Target, a WGR domain-containing protein from Aliarcobacter lanthieri (possibly just one domain of it): MTVVLKKSVNKNERYYNISILANLFGDYIVERIFGNTRYSSPTGHLKSIFTNKKEAYSYLEKILSSKIKKGYKIFSSSIDTNYEHKRNI

Starting binder, a 121-residue nanobody: QVQLQESGGGLVQAGGSLRLSCAASRSDGYPIFTNWYRQPPGMQRELVATILFSGVENYADSVKGRFTISRDRARNTVYLQMNSLKPEDTGVYYCNAILVSESTPLPRQYWGQGTQVTVSS

Predicted complex (target, then binder):
Amino acid sequence: MTVVLKKSVNKNERYYNISILANLFGDYIVERIFGNTRYSSPTGHLKSIFTNKKEAYSYLEKILSSKIKKGYKIFSSSIDTNYEHKRNI
Amino acid sequence: QVQLQESGGGLVQAGGSLRLSCAASRSDGYPIFTNWYRQPPGMQRELVATILFSGVENYADSVKGRFTISRDRARNTVYLQMNSLKPEDTGVYYCNAILVSESTPLPRQYWGQGTQVTVSS
């Protein structure tokens, strides 16, 4: 699952991509990739690992709520098992 | 399997109002997102509004201040109140939900059939 958030700041666009994946060991990985769309490389790339599904999705909701309060807008949300790597990250 | 049923679409004059409803047939998980999308004639489907499980709301810039998303948990229903409608709001409106359940490691996505909204000038 991937959520793409965007925020316009003057003439710049910032992005914040949040992905959550389950691995073969039953862990839940929350990945966050963020930066400015004018550059080819992200500003940051963070991973958090959870052994509990409820904690992982609660963490996702916390991040989403925080970014929306900072003026980010949800641009898309998707579930695509073949293309979880997403073109915008 | 969850089924989503949209209703409340129709023909309305510019400046008018409509309320769309999205009723879920059952819920054996929780909806982490419930979204409204629209597809204008000849264009790609676009995100209009989102409500998180926590109740946090998010809107596309084109509808902010005119549209309001809300939820009635008791009826498993999400609403889109559309005020000050413009001809550019014309399109097929789709309800979309992403559910997390205890029985599956991955979330599941569900779509409604869509409801037509036509705004005449």
């Amino acid at each position: 699952m991937t959520v793409v958030l965007k925020k316009s700041v003057n003439k710049n666009e910032r992005y914040y991509n949040i992905s959550i994946l389950a691995n073969l060991f039953g862990d839940y990985i929350v990945e966050r990739i963020f930066g400015n769309t004018r550059y080819s490389s992200p500003t940051g790339h963070l991973k958090s690992i959870f052994t509990n599904k409820k904690e992982a999705y609660s963490y996702l909701e916390k991040i989403l709520s925080s970014k929306i309060k900072k003026g980010y807008k949800i641009f898309s949300s998707s579930i695509d098992t073949n293309y979880e790597h997403k073109r915008n990250i | 399997q969850v089924q989503l049923q949209e209703s409340g679409g129709g023909l309305v004059q510019a400046g008018g109002s409509l309320r769309l409803s999205c009723a879920a047939s059952r819920s054996d998980g929780y909806p982490i997102f419930t979204n409204w999308y629209r597809q204008p004639p000849g264009m790609q489907r676009e995100l209009v509004a989102t409500i998180l499980f926590s109740g946090v709301e998010n809107y596309a810039d084109s509808v902010k201040g005119r549209f309001t998303i809300s939820r009635d948990r008791a009826r498993n229903t999400v609403y889109l109140q559309m005020n000050s409608l413009k001809p550019e709001d014309t399109g097929v409106y789709y309800c979309n939900a992403i559910l997390v359940s205890e029985s599956t490691p991955l979330p599941r996505q569900y779509w409604g059939q869509g409801t037509q909204v036509t705004v005449s000038s």

The target site has a helical side, including K53, Y57, E61, L64, S65 and I68, and a strand side, including M1, V3, I20 to A22, Y28 and K73 to S78, with I79 in the adjoining loop. Both chains are numbered sequentially, so nanobody positions are not Kabat or IMGT numbers. Every structure and binding outcome here is a prediction, with no experimental measurement behind it. Each step makes substitutions in the best binder so far, which I call the reference.

Step 1 makes N58S in CDR2 and T104E in CDR3. N58 lies against target K73 and I74 and hydrogen bonds to the I74 backbone, while T104 has a backbone hydrogen bond to target K53. Benchmarked against the starting binder, the variant ranks higher for predicted binding and becomes the reference. Both hydrogen bonds survive, though S58 no longer reaches K73. Serine may fit the strand more neatly, or glutamate may suit the lysine-bearing helix, but the two effects can't be separated.

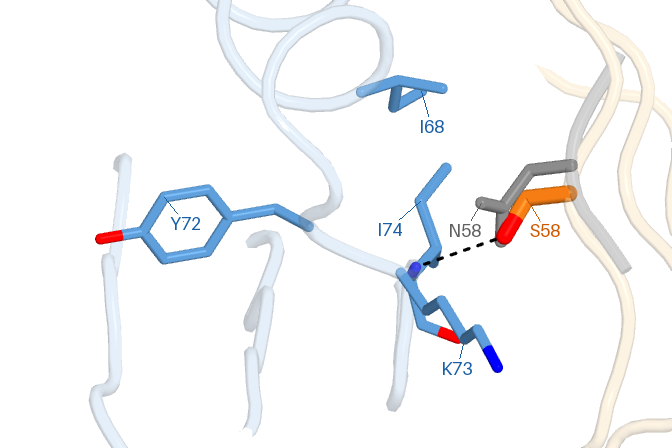
N58S beside target I68, Y72, K73 and I74, with the old side chain gray, the new one orange and target residues blue. In every panel, a dashed line is a polar contact in that particular model; the text goes by what most predictions agree on, which may be fewer bonds.

Step 2 is V100Q in CDR3, where valine rests on target Y57. The substitution is predicted to destabilize the complex, so V100 stays. Glutamine touches both Y57 and target K53, but burying a flexible polar amide against the ring probably costs more than the extra reach returns.

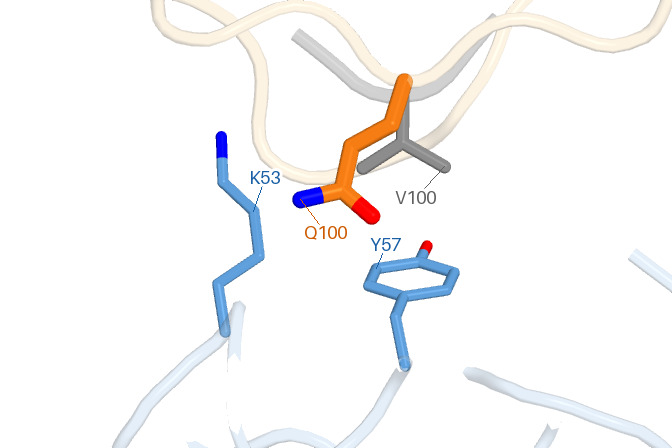
V100Q with target K53 and Y57.

Step 3 combines E102A and S103H in CDR3. E102 forms a salt bridge with target K54, and S103 has no consistent contact. This mutant should bind about as avidly as the reference, and it isn't kept. Both new residues only graze target K53. The salt bridge seems dispensable, as exposed ones often are.

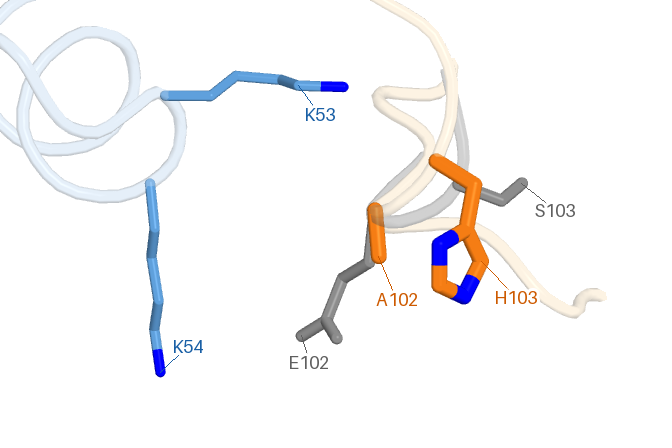
E102A and S103H with target K53 and K54.

Step 4 makes E104Y and P105Y, whose original residues have backbone hydrogen bonds to target K53 and Y28, respectively. Predicted affinity stays at baseline, and the reference stands. Y104 keeps its bond, which needs no particular side chain, while Y105 trades the Y28 bond for contact with target A22 and a hydrogen bond to the N23 backbone. This stretch of CDR3 appears to accommodate large rings without profiting from them.

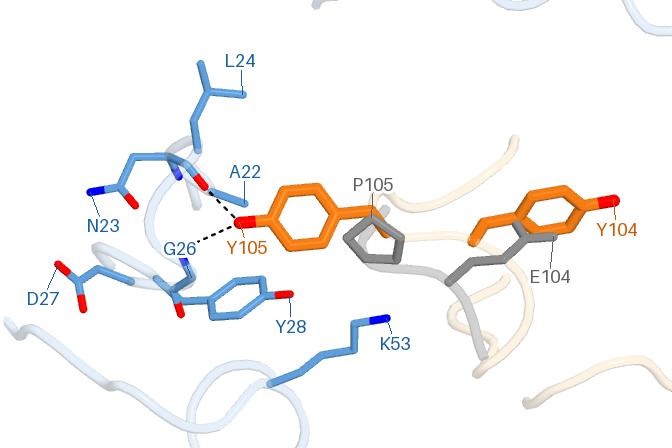
E104Y and P105Y with target A22, N23, Y28 and K53.

Step 5 is F53Y in CDR2, where phenylalanine only brushes target E61. Modelled association is on par with the reference, so F53 remains. Tyrosine has a backbone hydrogen bond to E61, but the starting phenylalanine makes that too, so the hydroxyl probably adds little.

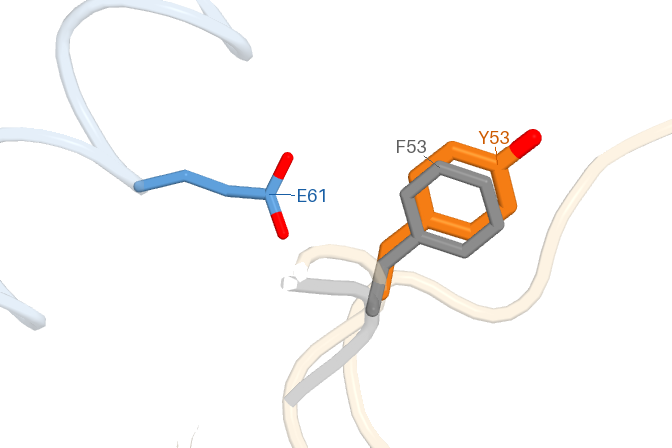
F53Y with target E61.

Step 6 pairs F33W in CDR1 with S103P. F33 sits among target M1, V3, L64 and S77, while S103 has no steady partner. The predicted change in binding is a decrease, and both are dropped. W33 keeps the hydrophobic contacts but loses S77, P103 skims target K53, and binder S58 lets go of target I74. The larger ring may push the binder off the strand, though proline could also be distorting CDR3.

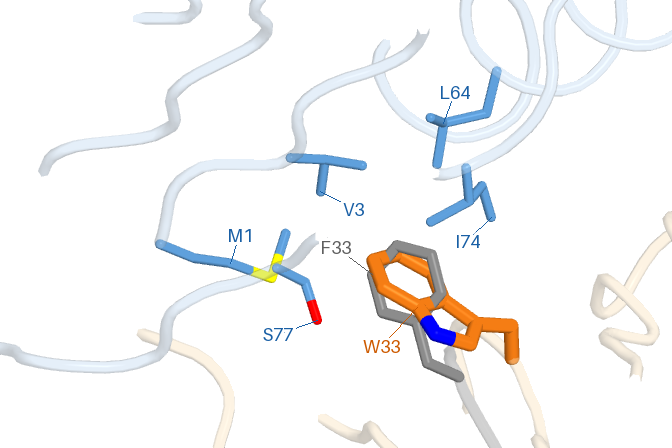
F33W with target M1, V3, L64, I74 and S77.

Step 7 makes R108D and Q109L in CDR3. R108 is in marginal contact with target I79, and Q109 rests against it. The variant ranks below the reference for predicted binding and is discarded. Both replacements only graze I79, and binder S58 again loses target I74. Looser packing or the charge reversal could be responsible.

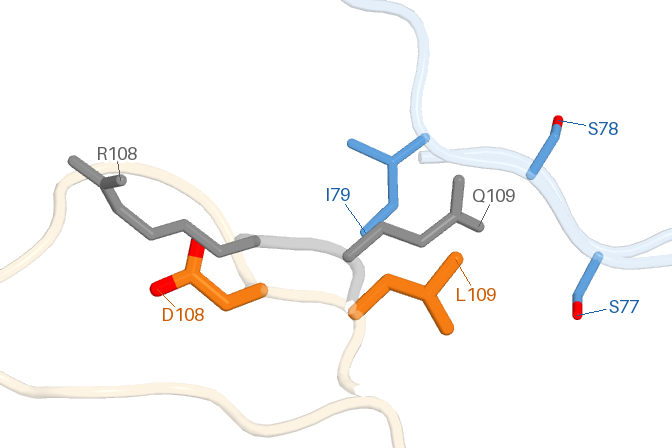
R108D and Q109L with target S77, S78 and I79.

Step 8 combines S54I in CDR2 with S101R in CDR3. The serines have backbone hydrogen bonds to target E61 and K53, respectively. The complex is predicted to be about as stable as before, so neither is kept. R101 retains its bond. I54 merely brushes target E61 and S65, but binder F53 picks up a backbone bond to E61, which may compensate.

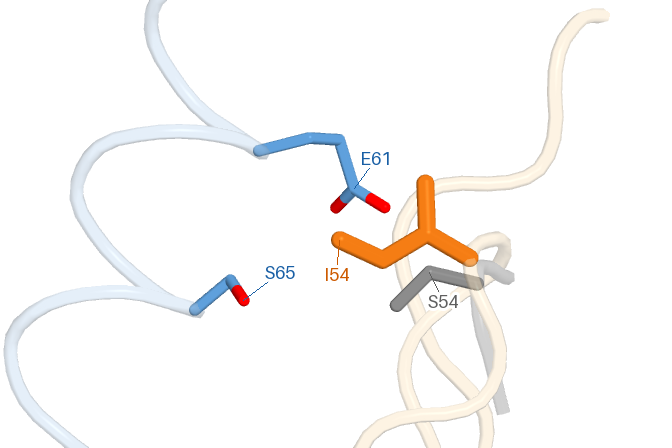
S54I with target E61 and S65.

Step 9 is F53R, replacing the ring that lightly touches target E61. The mutant should bind less avidly than the reference and is set aside. Arginine lies more closely against E61, so the contacts don't explain the loss. Since tyrosine is tolerated, an aromatic ring may help support the binder's own loop.

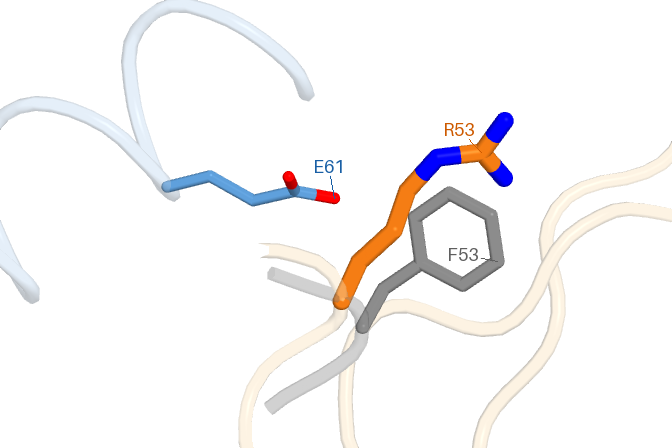
F53R with target E61.

Step 10 is F33Y, at the ring nestled among target M1, V3, L64 and S77. It lowers predicted affinity from the baseline and is not retained. Tyrosine adds contact with target I74 and a hydrogen bond to S77, but binder S58 loses its hold on I74, as in the tryptophan variant. That suggests there is no room for anything bigger than phenylalanine.

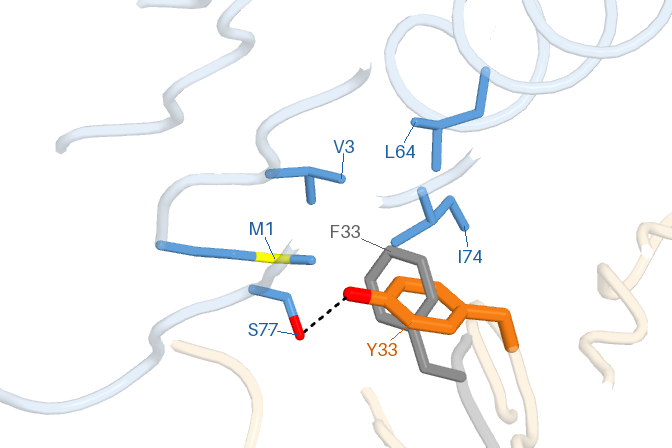
F33Y with target M1, V3, L64, I74 and S77.

Step 11 is Y30F in CDR1, where tyrosine has only glancing contact with target Y57 and E61. Predicted association matches the reference, which stays in place. F30 settles against Y57, and the hydroxyl is apparently not missed.

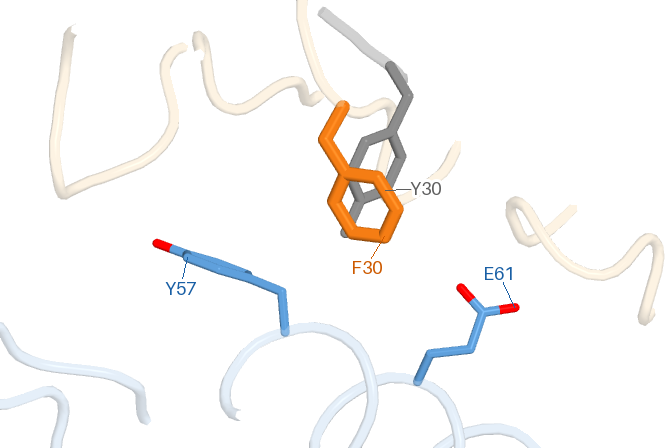
Y30F with target Y57 and E61.

Step 12 is Y30K, replacing that same tyrosine at the edge of target Y57 and E61. Computed binding shows essentially no change, and Y30 is retained. Lysine makes a salt bridge with E61, but the cost of desolvating the charges may cancel the attraction. With both a ring and a charge tolerated, position 30 looks permissive.

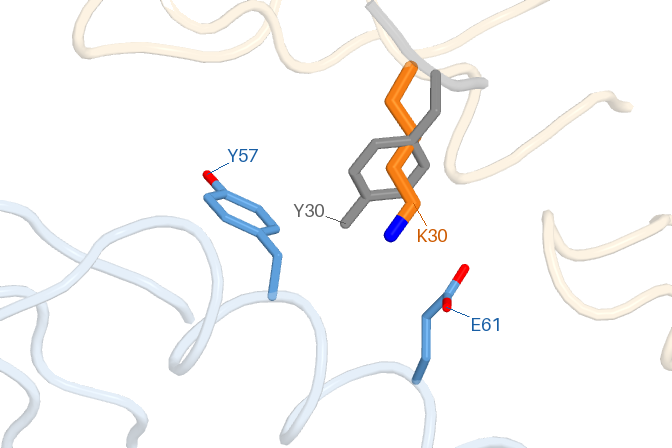
Y30K with target Y57 and E61.

Step 13 combines F53R and E102P. F53 grazes target E61, and E102 is paired with target K54. Against the reference, the variant ranks lower for predicted binding, so both go. R53 now forms a salt bridge with E61, while P102 gives up K54 for a backbone hydrogen bond to target K53. F53R is unfavorable alone and could account for this, leaving the proline's effect unknown.

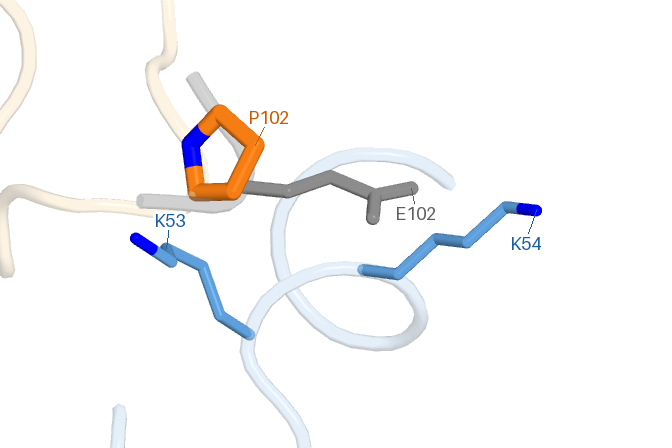
E102P with target K53 and K54.

Step 14 is F33L, again replacing the ring that contacts target M1, V3, L64 and S77. It is predicted to stabilize the complex greatly and becomes the reference. Leucine keeps only M1, which binder I98 now touches as well, so a contact list alone would not suggest this result. Given the losses with tyrosine and the tryptophan variant, the likeliest reading is that even phenylalanine crowds this spot, and a smaller hydrophobe lets the surfaces settle together.

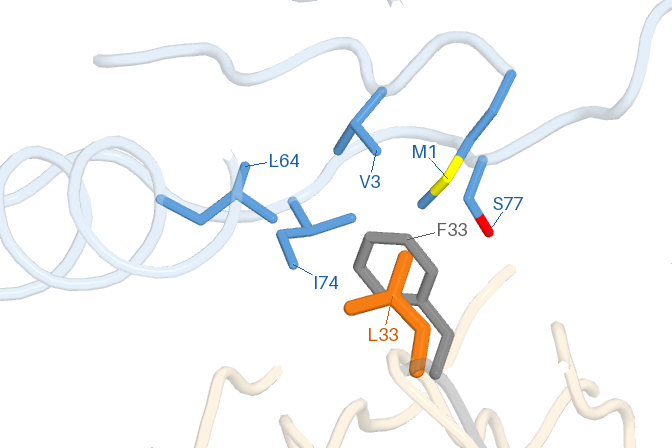
F33L with target M1, V3, L64, I74 and S77.

Step 15 is Q109E, where glutamine leans on target I79. The mutant should bind much as the reference does and isn't carried forward. Glutamate has nearly the same shape and preserves the contact, so charge seems to matter little here.

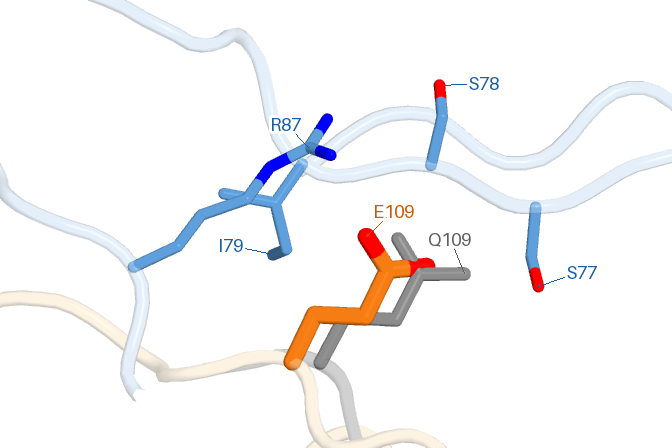
Q109E with target S77, S78, I79 and R87.

Step 16 makes L52M in CDR2 and E102D. L52 sits against target L64, and in this reference E102 only skims target K53 and K54. Predicted affinity holds at baseline, so the reference is unchanged. M52 keeps L64 and reaches target E61, D102 remains peripheral, and binder S54 loses its backbone bond to E61. Both substitutions conserve the chemistry, which probably explains the even result.

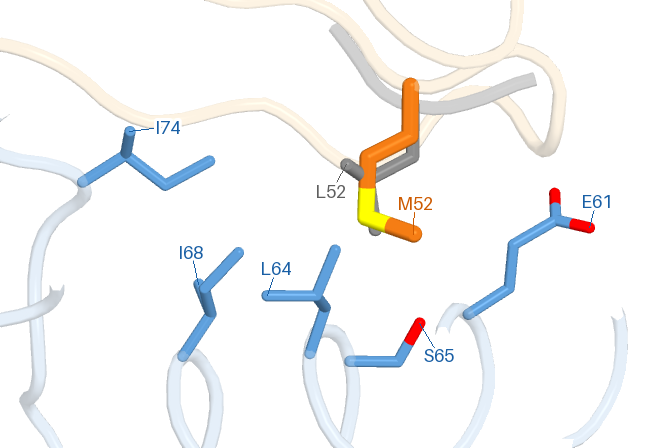
L52M with target E61, L64, S65, I68 and I74.

Step 17 combines I32K in CDR1 with P107H in CDR3. Both original residues contact target M1 and Y57, and P107 also touches I79. Modelled association is strongly disfavored relative to the reference, and the pair is rejected. K32 gives up M1 and forms a salt bridge with target E61, while H107 gives up I79 and hydrogen bonds to Y57. Polar groups probably suit this hydrophobic patch poorly, and losing proline may loosen the loop, though neither substitution is tested alone.

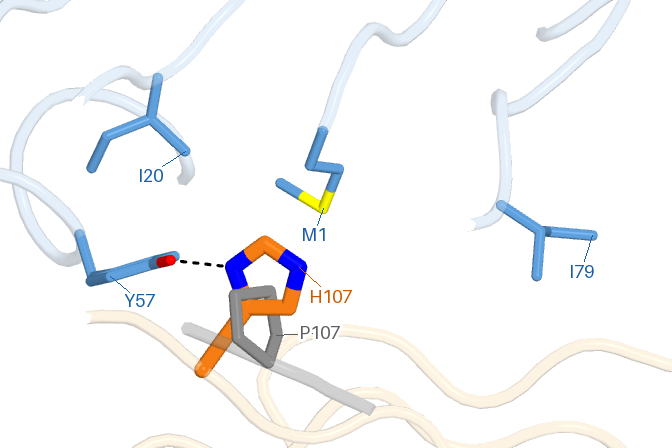
P107H with target M1, I20, Y57 and I79.

Step 18 makes Y30R and I98F. Y30 brushes target Y57, while I98 in CDR3 contacts target M1, S77 and I79. The predicted change in binding is an increase, and both enter the reference. R30 only skims target Y57 and S58, whereas F98 keeps the isoleucine's partners and adds S78. Better filling by the ring is plausible, especially as other substitutions at 30 are neutral, but no variant isolates it.

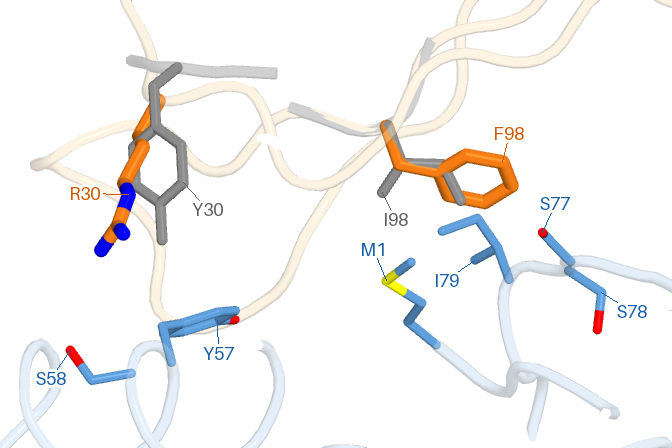
Y30R and I98F with target M1, Y57, S58, S77, S78 and I79.

Step 19 pairs S58F with L106A in CDR3. Binder S58 touches target I74 and hydrogen bonds to its backbone, while L106 covers target L21 and A22. The variant ranks far below the reference for predicted binding and is dropped. F58 lies against target K73 and I74 but cannot make the side-chain hydrogen bond, and A106 leaves its patch, barely reaching target Y57. Either loss could be costly.

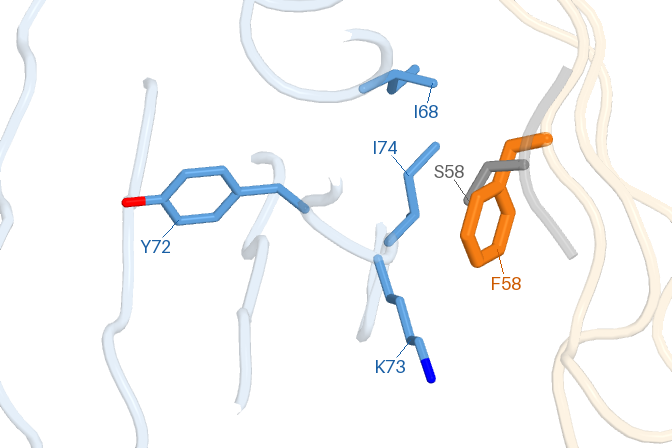
S58F with target I68, Y72, K73 and I74.

The best design overall comes from step 18 and carries Y30R, F33L, N58S, I98F and T104E. It is predicted to bind far better than the starting nanobody, with a confidently modelled interface.

Final binder: QVQLQESGGGLVQAGGSLRLSCAASRSDGRPILTNWYRQPPGMQRELVATILFSGVESYADSVKGRFTISRDRARNTVYLQMNSLKPEDTGVYYCNAFLVSESEPLPRQYWGQGTQVTVSS

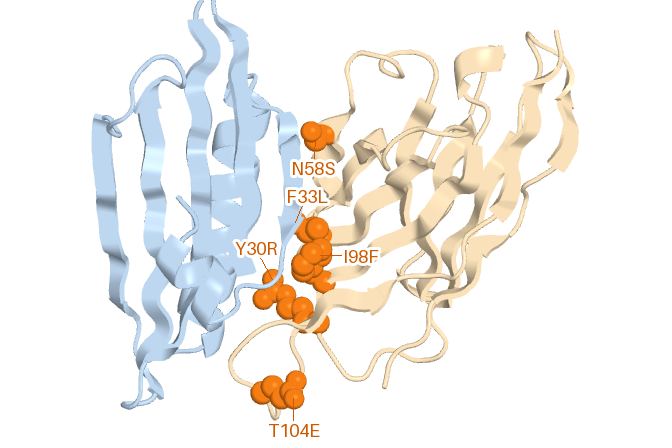
The final complex, with the target pale blue, the binder pale orange and side chains that differ from the start as orange spheres.

For this target, the predictions favor a closely fitted hydrophobic center around target M1 and Y57, supplied by binder I32, L33, F98, V100 and P107. The clearest preference is at binder position 33, where leucine does much better than any aromatic tried, while 98 has room for a ring. On the flanks, the favored design keeps a small hydrogen-bonding residue at 58 for the target I74 backbone, leucine at 106 over target L21 and A22, and leucine at 52 against target L64, where methionine also serves. Position 53 does better with an aromatic than with arginine.

Binder positions 30 and 101 to 105 look tolerant, probably because they are peripheral or interact largely through the backbone. The predictions argue against polar replacements in the hydrophobic center, extra bulk at 33, and changes that release target I74. They also give little reason to chase salt bridges with target E61, since none of the variants that introduce one improves predicted binding.